# Designing a nanobody against curli assembly protein CsgC

The target, CsgC from Bacteroidia: MISKLIIFSSLYFCFNVLNIEKQLPVKVWIDIEGELPNLSLKAMLLNNGDKDLSLSYVLKITKKGRLGESNSLQKGAFIAAQNKITSLSESRMNLRKGDKLIARLLVYHDKIIVAQDSVVFHGDNY

The starting binder, a 113-residue nanobody: QVQLQESGGGLVQPGGSLRLSCAASGTITDINRMGWYRQAPGKERELVASIILGDFKDYAESVEGRFTISRDNVKNTLYLQMNSLKPEDTAMYYCRDGRSNSWGQGTQVTVSS

Predicted complex (target, then binder):
Amino acid sequence: MISKLIIFSSLYFCFNVLNIEKQLPVKVWIDIEGELPNLSLKAMLLNNGDKDLSLSYVLKITKKGRLGESNSLQKGAFIAAQNKITSLSESRMNLRKGDKLIARLLVYHDKIIVAQDSVVFHGDNY
Amino acid sequence: QVQLQESGGGLVQPGGSLRLSCAASGTITDINRMGWYRQAPGKERELVASIILGDFKDYAESVEGRFTISRDNVKNTLYLQMNSLKPEDTAMYYCRDGRSNSWGQGTQVTVSS
């Protein structure tokens, strides 16, 4: 009896780990506006569902250039209204030619990732 | 990477119309902000129109009401319908993907009598 229960619990645990990202009808993306050197990076979410959601986000932005790299981290809690787009943040930044920008957006419901996006933006080549 | 190719430019009289096309690689989706830019000789490149999510559109004041940006996500093609063309619209027109900062080679539009 005990050994059968242990096997069932292990299988259940493995199944839940494999399916952690398929729970909510939300879409997220990173929207980049502007031209070098002046960019606006916006973290965006669409709630395509029929109820408001209490969510949180993390946005990490890494700028890599010739003289090294810089990082920024933004996070917050928000309400995603049903059938609406929510602007989570806007970041203005300067990017030189030859630099690159790496951004990763994670959105959580009850500490579980429900949506994410990442982008690599390359500055112009000489 | 992303590849973009413009077509549809040409010579037209004032008051005429042209439709520009931009064929895009299959990695571009509705979350890519796509745009048309133009550069006249001796001038800085400027944004003409942009679109995201199929129907969120922005226009330069100089072209609003005359130009229409659109995209066909099935064909992965961006369009610029240009009506009531003026000599001031003469420029090289470029397609751009804002997420990757990729540009096409451009197509020439010339408006003269």

The site takes in the target's strand residues K27, W29 to E33, L46, I85 and D117 to H122, along with loop residues G34 to L36 and G123 to Y126. Numbering runs sequentially along each chain, without an antibody scheme. Every complex here is a computed model, so the binding outcomes are predictions, not measurements.

## Trial 1: R to L at position 33, L to P at position 53

Problem: Do these mutations leave predicted binding unchanged?

Solution: No, it drops sharply. In CDR1, R33 forms salt bridges with the target's D31 and E33, while L53 in CDR2 rests on the target's W29. Leucine cannot pair with acids, and proline constrains the backbone. Either could explain why no reliable pose emerges.

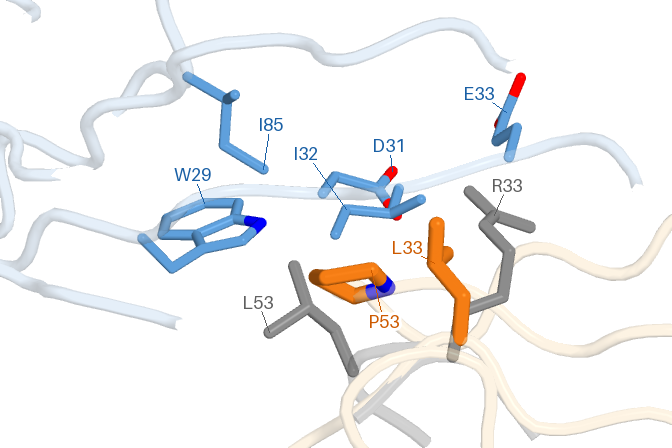
R to L at position 33 and L to P at position 53 near target W29, D31 and E33, with old side chains gray, new ones orange and target residues blue. The close-ups each come from a single predicted structure, whose polar contacts are dashed; the text counts only contacts that most of the models share.

## Trial 2: L to M at position 53, N to M at position 101

Problem: Does this variant gain or lose predicted affinity?

Solution: It loses a great deal, and its placement is uncertain. In CDR3, N101 lies against target F121 and hydrogen-bonds to the backbone of H122. Methionine lacks that polar amide, though the change beside target W29 may also matter.

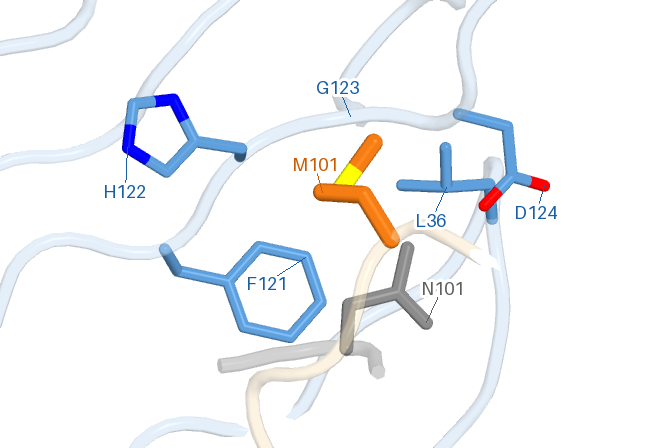
N to M at position 101, with target F121 and H122.

## Trial 3: I to T at position 31, I to V at position 52

Problem: Would the modelled binder bind better or worse?

Solution: Worse. I31 in CDR1 sits against target W29, and I52 in CDR2 against target D31. With these smaller side chains the binder shifts: T31 only grazes W29, and V52 moves onto it. The salt bridges from binder D30 to target K27 and from binder R33 to target E33 both break.

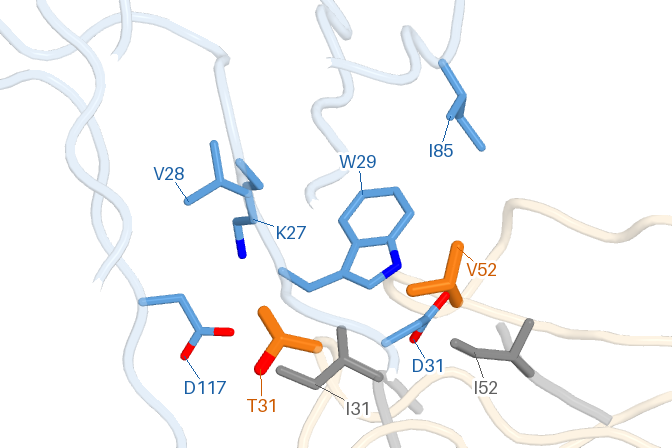
I to T at position 31 and I to V at position 52, with target W29 and D31.

## Trial 4: I to V at position 52, R to N at position 99

Problem: Is predicted binding the same after this pair?

Solution: No, it falls steeply, with no dependable pose. R99 in CDR3 pairs with target D117, lies on V119 and hydrogen-bonds to the backbone of I30 and S118. Asparagine has neither its charge nor its reach, although V52 may share responsibility.

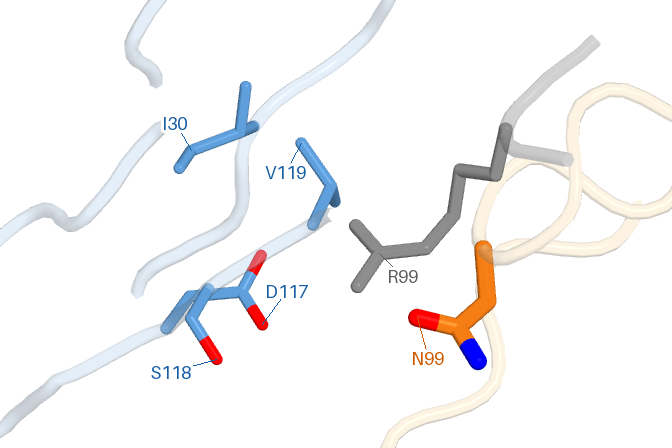
R to N at position 99, with target I30, D117, S118 and V119.

## Trial 5: R to M at position 99, S to Y at position 100

Problem: Is affinity expected to rise or fall?

Solution: It falls a long way, and the model cannot settle the complex. Methionine keeps much of arginine's length but cannot pair with target D117. Tyrosine also adds bulk in CDR3, where S100 only brushes target V120 and H122.

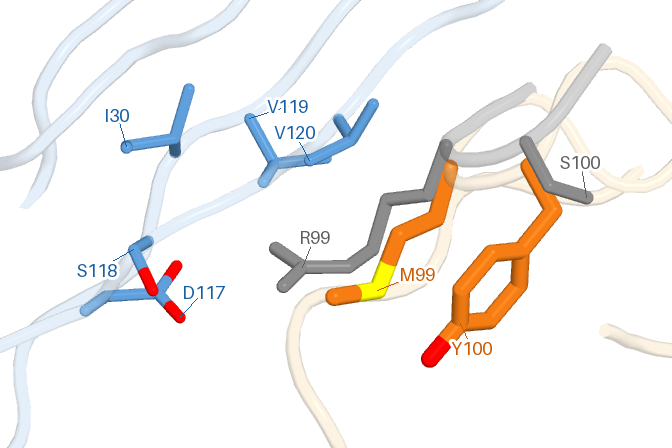
R to M at position 99 and S to Y at position 100, with target D117 and V120.

## Trial 6: D to W at position 30, I to Y at position 52

Problem: Would these aromatics make predicted binding better or worse?

Solution: Much worse, with no trustworthy pose. Tryptophan removes the CDR1 acid that pairs with target K27, and tyrosine may be too large for the space I52 fills beside target D31.

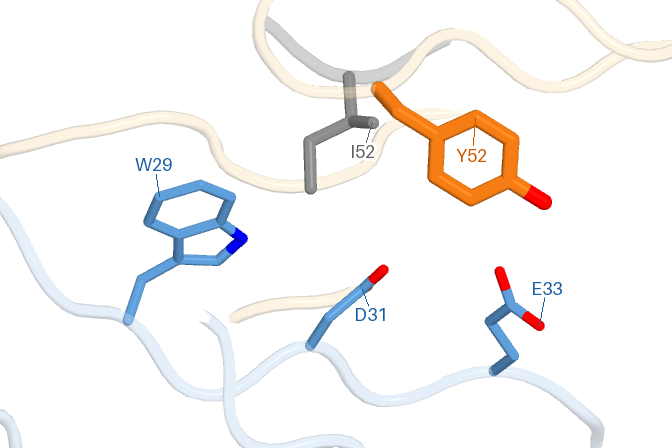
I to Y at position 52, with target W29, D31 and E33.

## Trial 7: D to N at position 30, R to W at position 96

Problem: Does computed binding hold steady?

Solution: No, it declines sharply, and the pose is unresolved. Asparagine keeps the shape of D30 but not the charge facing target K27. In CDR3, a bulky ring replaces the arginine that hydrogen-bonds to the backbone of target G34. Either loss could matter.

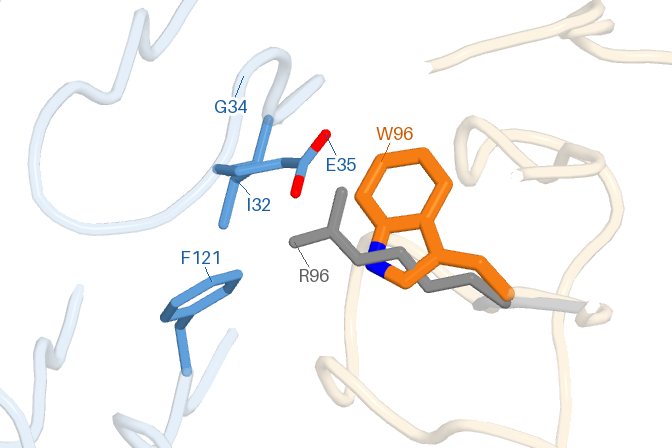
R to W at position 96, with target I32, G34, E35 and F121.

## Trial 8: R to G at position 96, N to F at position 101

Problem: Does the variant gain or lose modelled affinity?

Solution: It loses heavily and has no reliable placement. Neither new side chain can hydrogen-bond, so the likely cost is two CDR3 links to the target's backbone, at G34 and H122.

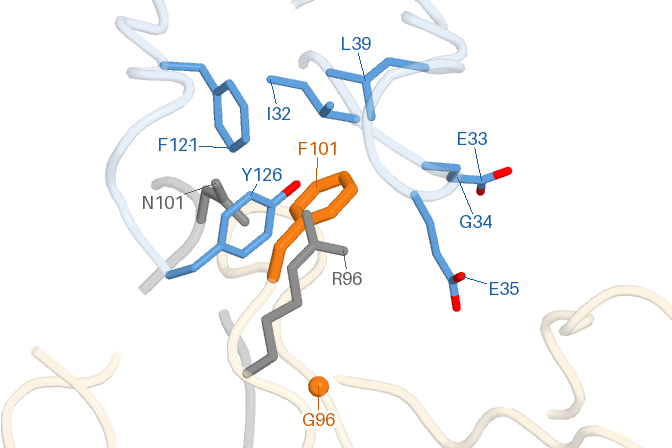
R to G at position 96 and N to F at position 101, with target G34 and F121.

## Trial 9: L to F at position 53, N to R at position 101

Problem: Should we expect better or worse binding?

Solution: Worse. The binder shifts, and F53 touches target K27 as well as W29. R101 leaves target F121 and H122 to hydrogen-bond with Y126 and the backbone of I32 and G34. These gains apparently do not repay the loss of CDR1 contacts, including those with target K27 and W29.

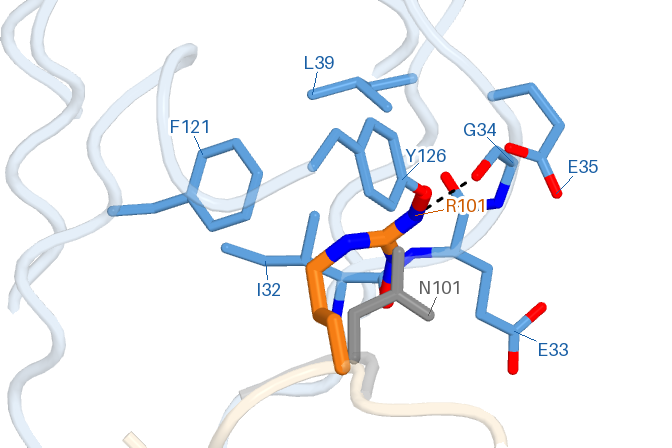
N to R at position 101, with target I32, G34, F121 and Y126.

## Trial 10: I to T at position 31, G to Y at position 98

Problem: Do these mutations leave predicted binding where it is?

Solution: No, it goes up, and both are carried forward. G98 in CDR3 hardly reaches the target, whereas Y98 lies against its I32 and E33, plausibly filling empty space. T31 keeps target W29 and adds K27. Framework Y37 gains a hydrogen bond to target E35, while R99 loses its bond to target I30. Neither mutation is tested alone, so the credit is shared.

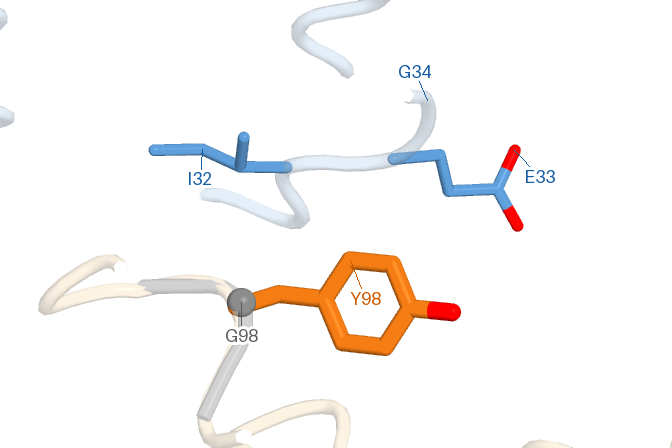
G to Y at position 98, with target I32, E33 and G34.

## Trial 11: L to Y at position 53, D to N at position 58

Problem: Against the best design so far, is predicted affinity gained or lost?

Solution: Neither, so the pair is not kept. Y53 extends from target W29 to L46 and I85. In CDR2, N58 replaces an acid close to target E33 with a hydrogen bond to it. Both look favorable, and the contacts do not explain the flat result.

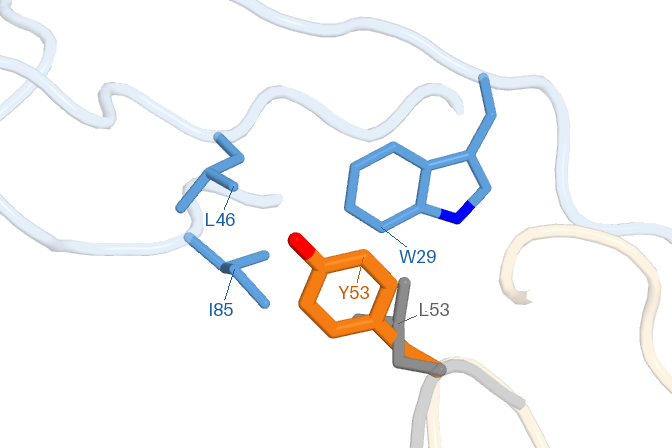
L to Y at position 53, with target W29, L46 and I85.

## Trial 12: M to L at position 34, L to Y at position 53

Problem: Would the binder fare better or worse in the prediction?

Solution: Worse. Position 34 in CDR1 makes no lasting target contact with either side chain, yet the binder shifts. Y53 now lies on target K27 and W29 and hydrogen-bonds to the backbone of V28. Binder D30 loses K27, and T31 loses W29. The cause of the shift is unclear.

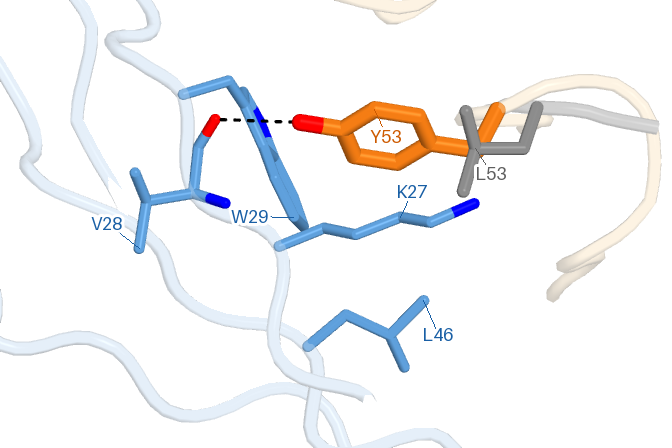
L to Y at position 53, with target K27, V28, W29 and L46.

## Trial 13: R to S at position 33, Y to A at position 98

Problem: Is expected binding unaffected?

Solution: No, it drops greatly. S33 cannot form arginine's salt bridges to target D31 and E33. In a shifted pose, A98 touches target D31 and makes a backbone hydrogen bond with I32, but the ring's packing is gone. Binder D30 also parts from target K27.

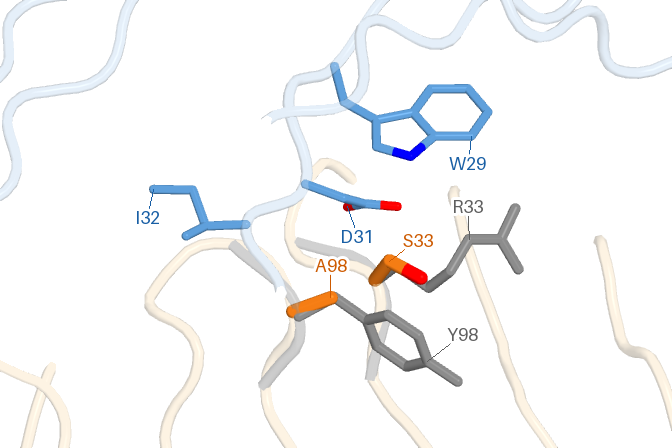
R to S at position 33 and Y to A at position 98, with target W29, D31 and I32.

## Trial 14: R to S at position 33, Y to G at position 98

Problem: Does predicted affinity increase or decrease?

Solution: It decreases greatly. The binder shifts, S33 settles on target W29, and G98 makes just a backbone hydrogen bond with target I32. Since the starting design holds its pose with G98, the missing arginine is a likely contributor.

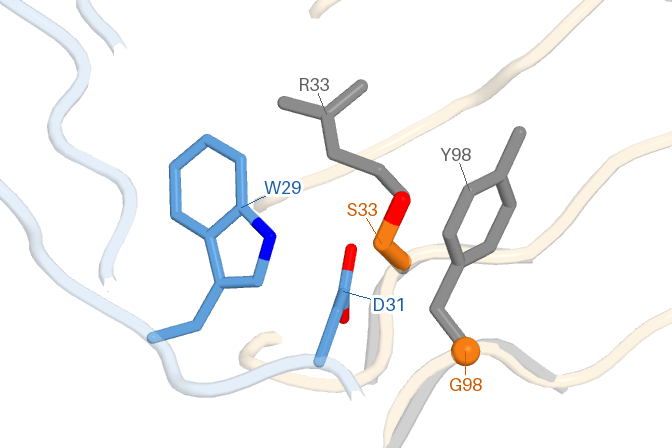
R to S at position 33 and Y to G at position 98, with target W29 and D31.

## Trial 15: T to I at position 31, Y to P at position 98

Problem: Is the computed binding better or worse?

Solution: Far worse, with no credible pose. I31 restores the starting residue beside target W29, so suspicion falls on proline. It removes the ring lying on target I32 and E33 and may distort CDR3.

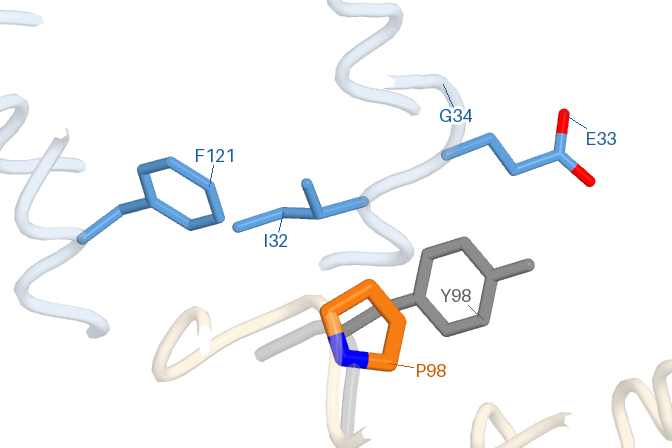
Y to P at position 98, with target I32, E33, G34 and F121.

## Trial 16: L to Y at position 53, F to D at position 56

Problem: Does this CDR2 pair leave modelled binding unchanged?

Solution: No, it improves, and both mutations are kept. Y53 spans target W29, L46 and I85, the last previously touched by F56. D56 sits near target D31, a like charge that should be unfavorable. Y53 makes the same contacts without a gain in trial 11, so contacts alone do not explain this result.

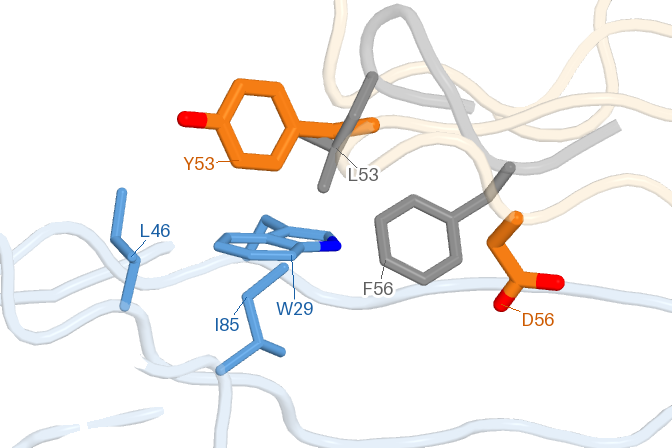
L to Y at position 53 and F to D at position 56, with target W29, L46 and I85.

## Trial 17: M to L at position 34, D to N at position 58

Problem: Does this variant gain or lose predicted affinity against the best design so far?

Solution: It gains, and both mutations stay. L34, like methionine, has no steady contact with the target. N58 trades repulsion from target E33 for a hydrogen bond, which may matter more with D56 nearby. Each mutation appears earlier without a gain, so the surrounding sequence seems to count.

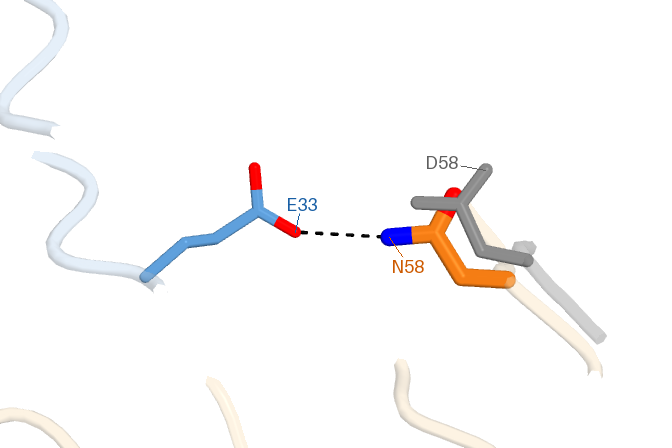
D to N at position 58, with target E33.

## The overall best design

The design from trial 17 is the best overall: QVQLQESGGGLVQPGGSLRLSCAASGTITDTNRLGWYRQAPGKERELVASIIYGDDKNYAESVEGRFTISRDNVKNTLYLQMNSLKPEDTAMYYCRDYRSNSWGQGTQVTVSS

It carries T31, L34, Y53, D56, N58 and Y98. Its predicted binding is far better than that of the starting design, and its interface is modelled with confidence.

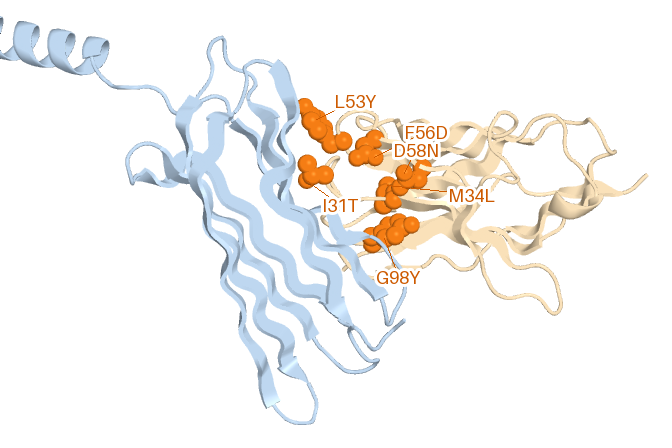
The final complex, with the target pale blue, the binder pale orange and the side chains that differ from the start as orange spheres.

## What this target wants from a binder

The predictions favor complementary charges: binder D30 against target K27, R33 against target D31 and E33, and R99 against target D117. They also favor hydrogen-bond donors at binder positions 96 and 101, where arginine and asparagine reach the target's backbone at G34 and H122. Neutral N58 suits target E33 in the final sequence.

For packing, they favor binder Y98 on target I32 and E33, Y53 across target W29, L46 and I85, T31 on target W29, and I52 beside target D31. In the framework, Y37 meets target E35, and R45 meets target Y126.

The predictions disfavor removing those paired charges or backbone links, resizing position 52, and putting proline at 53 or 98. New contacts that come with a shifted pose are also suspect, since every such variant loses the salt bridge to target K27 and fares worse. Because all mutations come in pairs, these preferences are firmer for combinations than for single residues.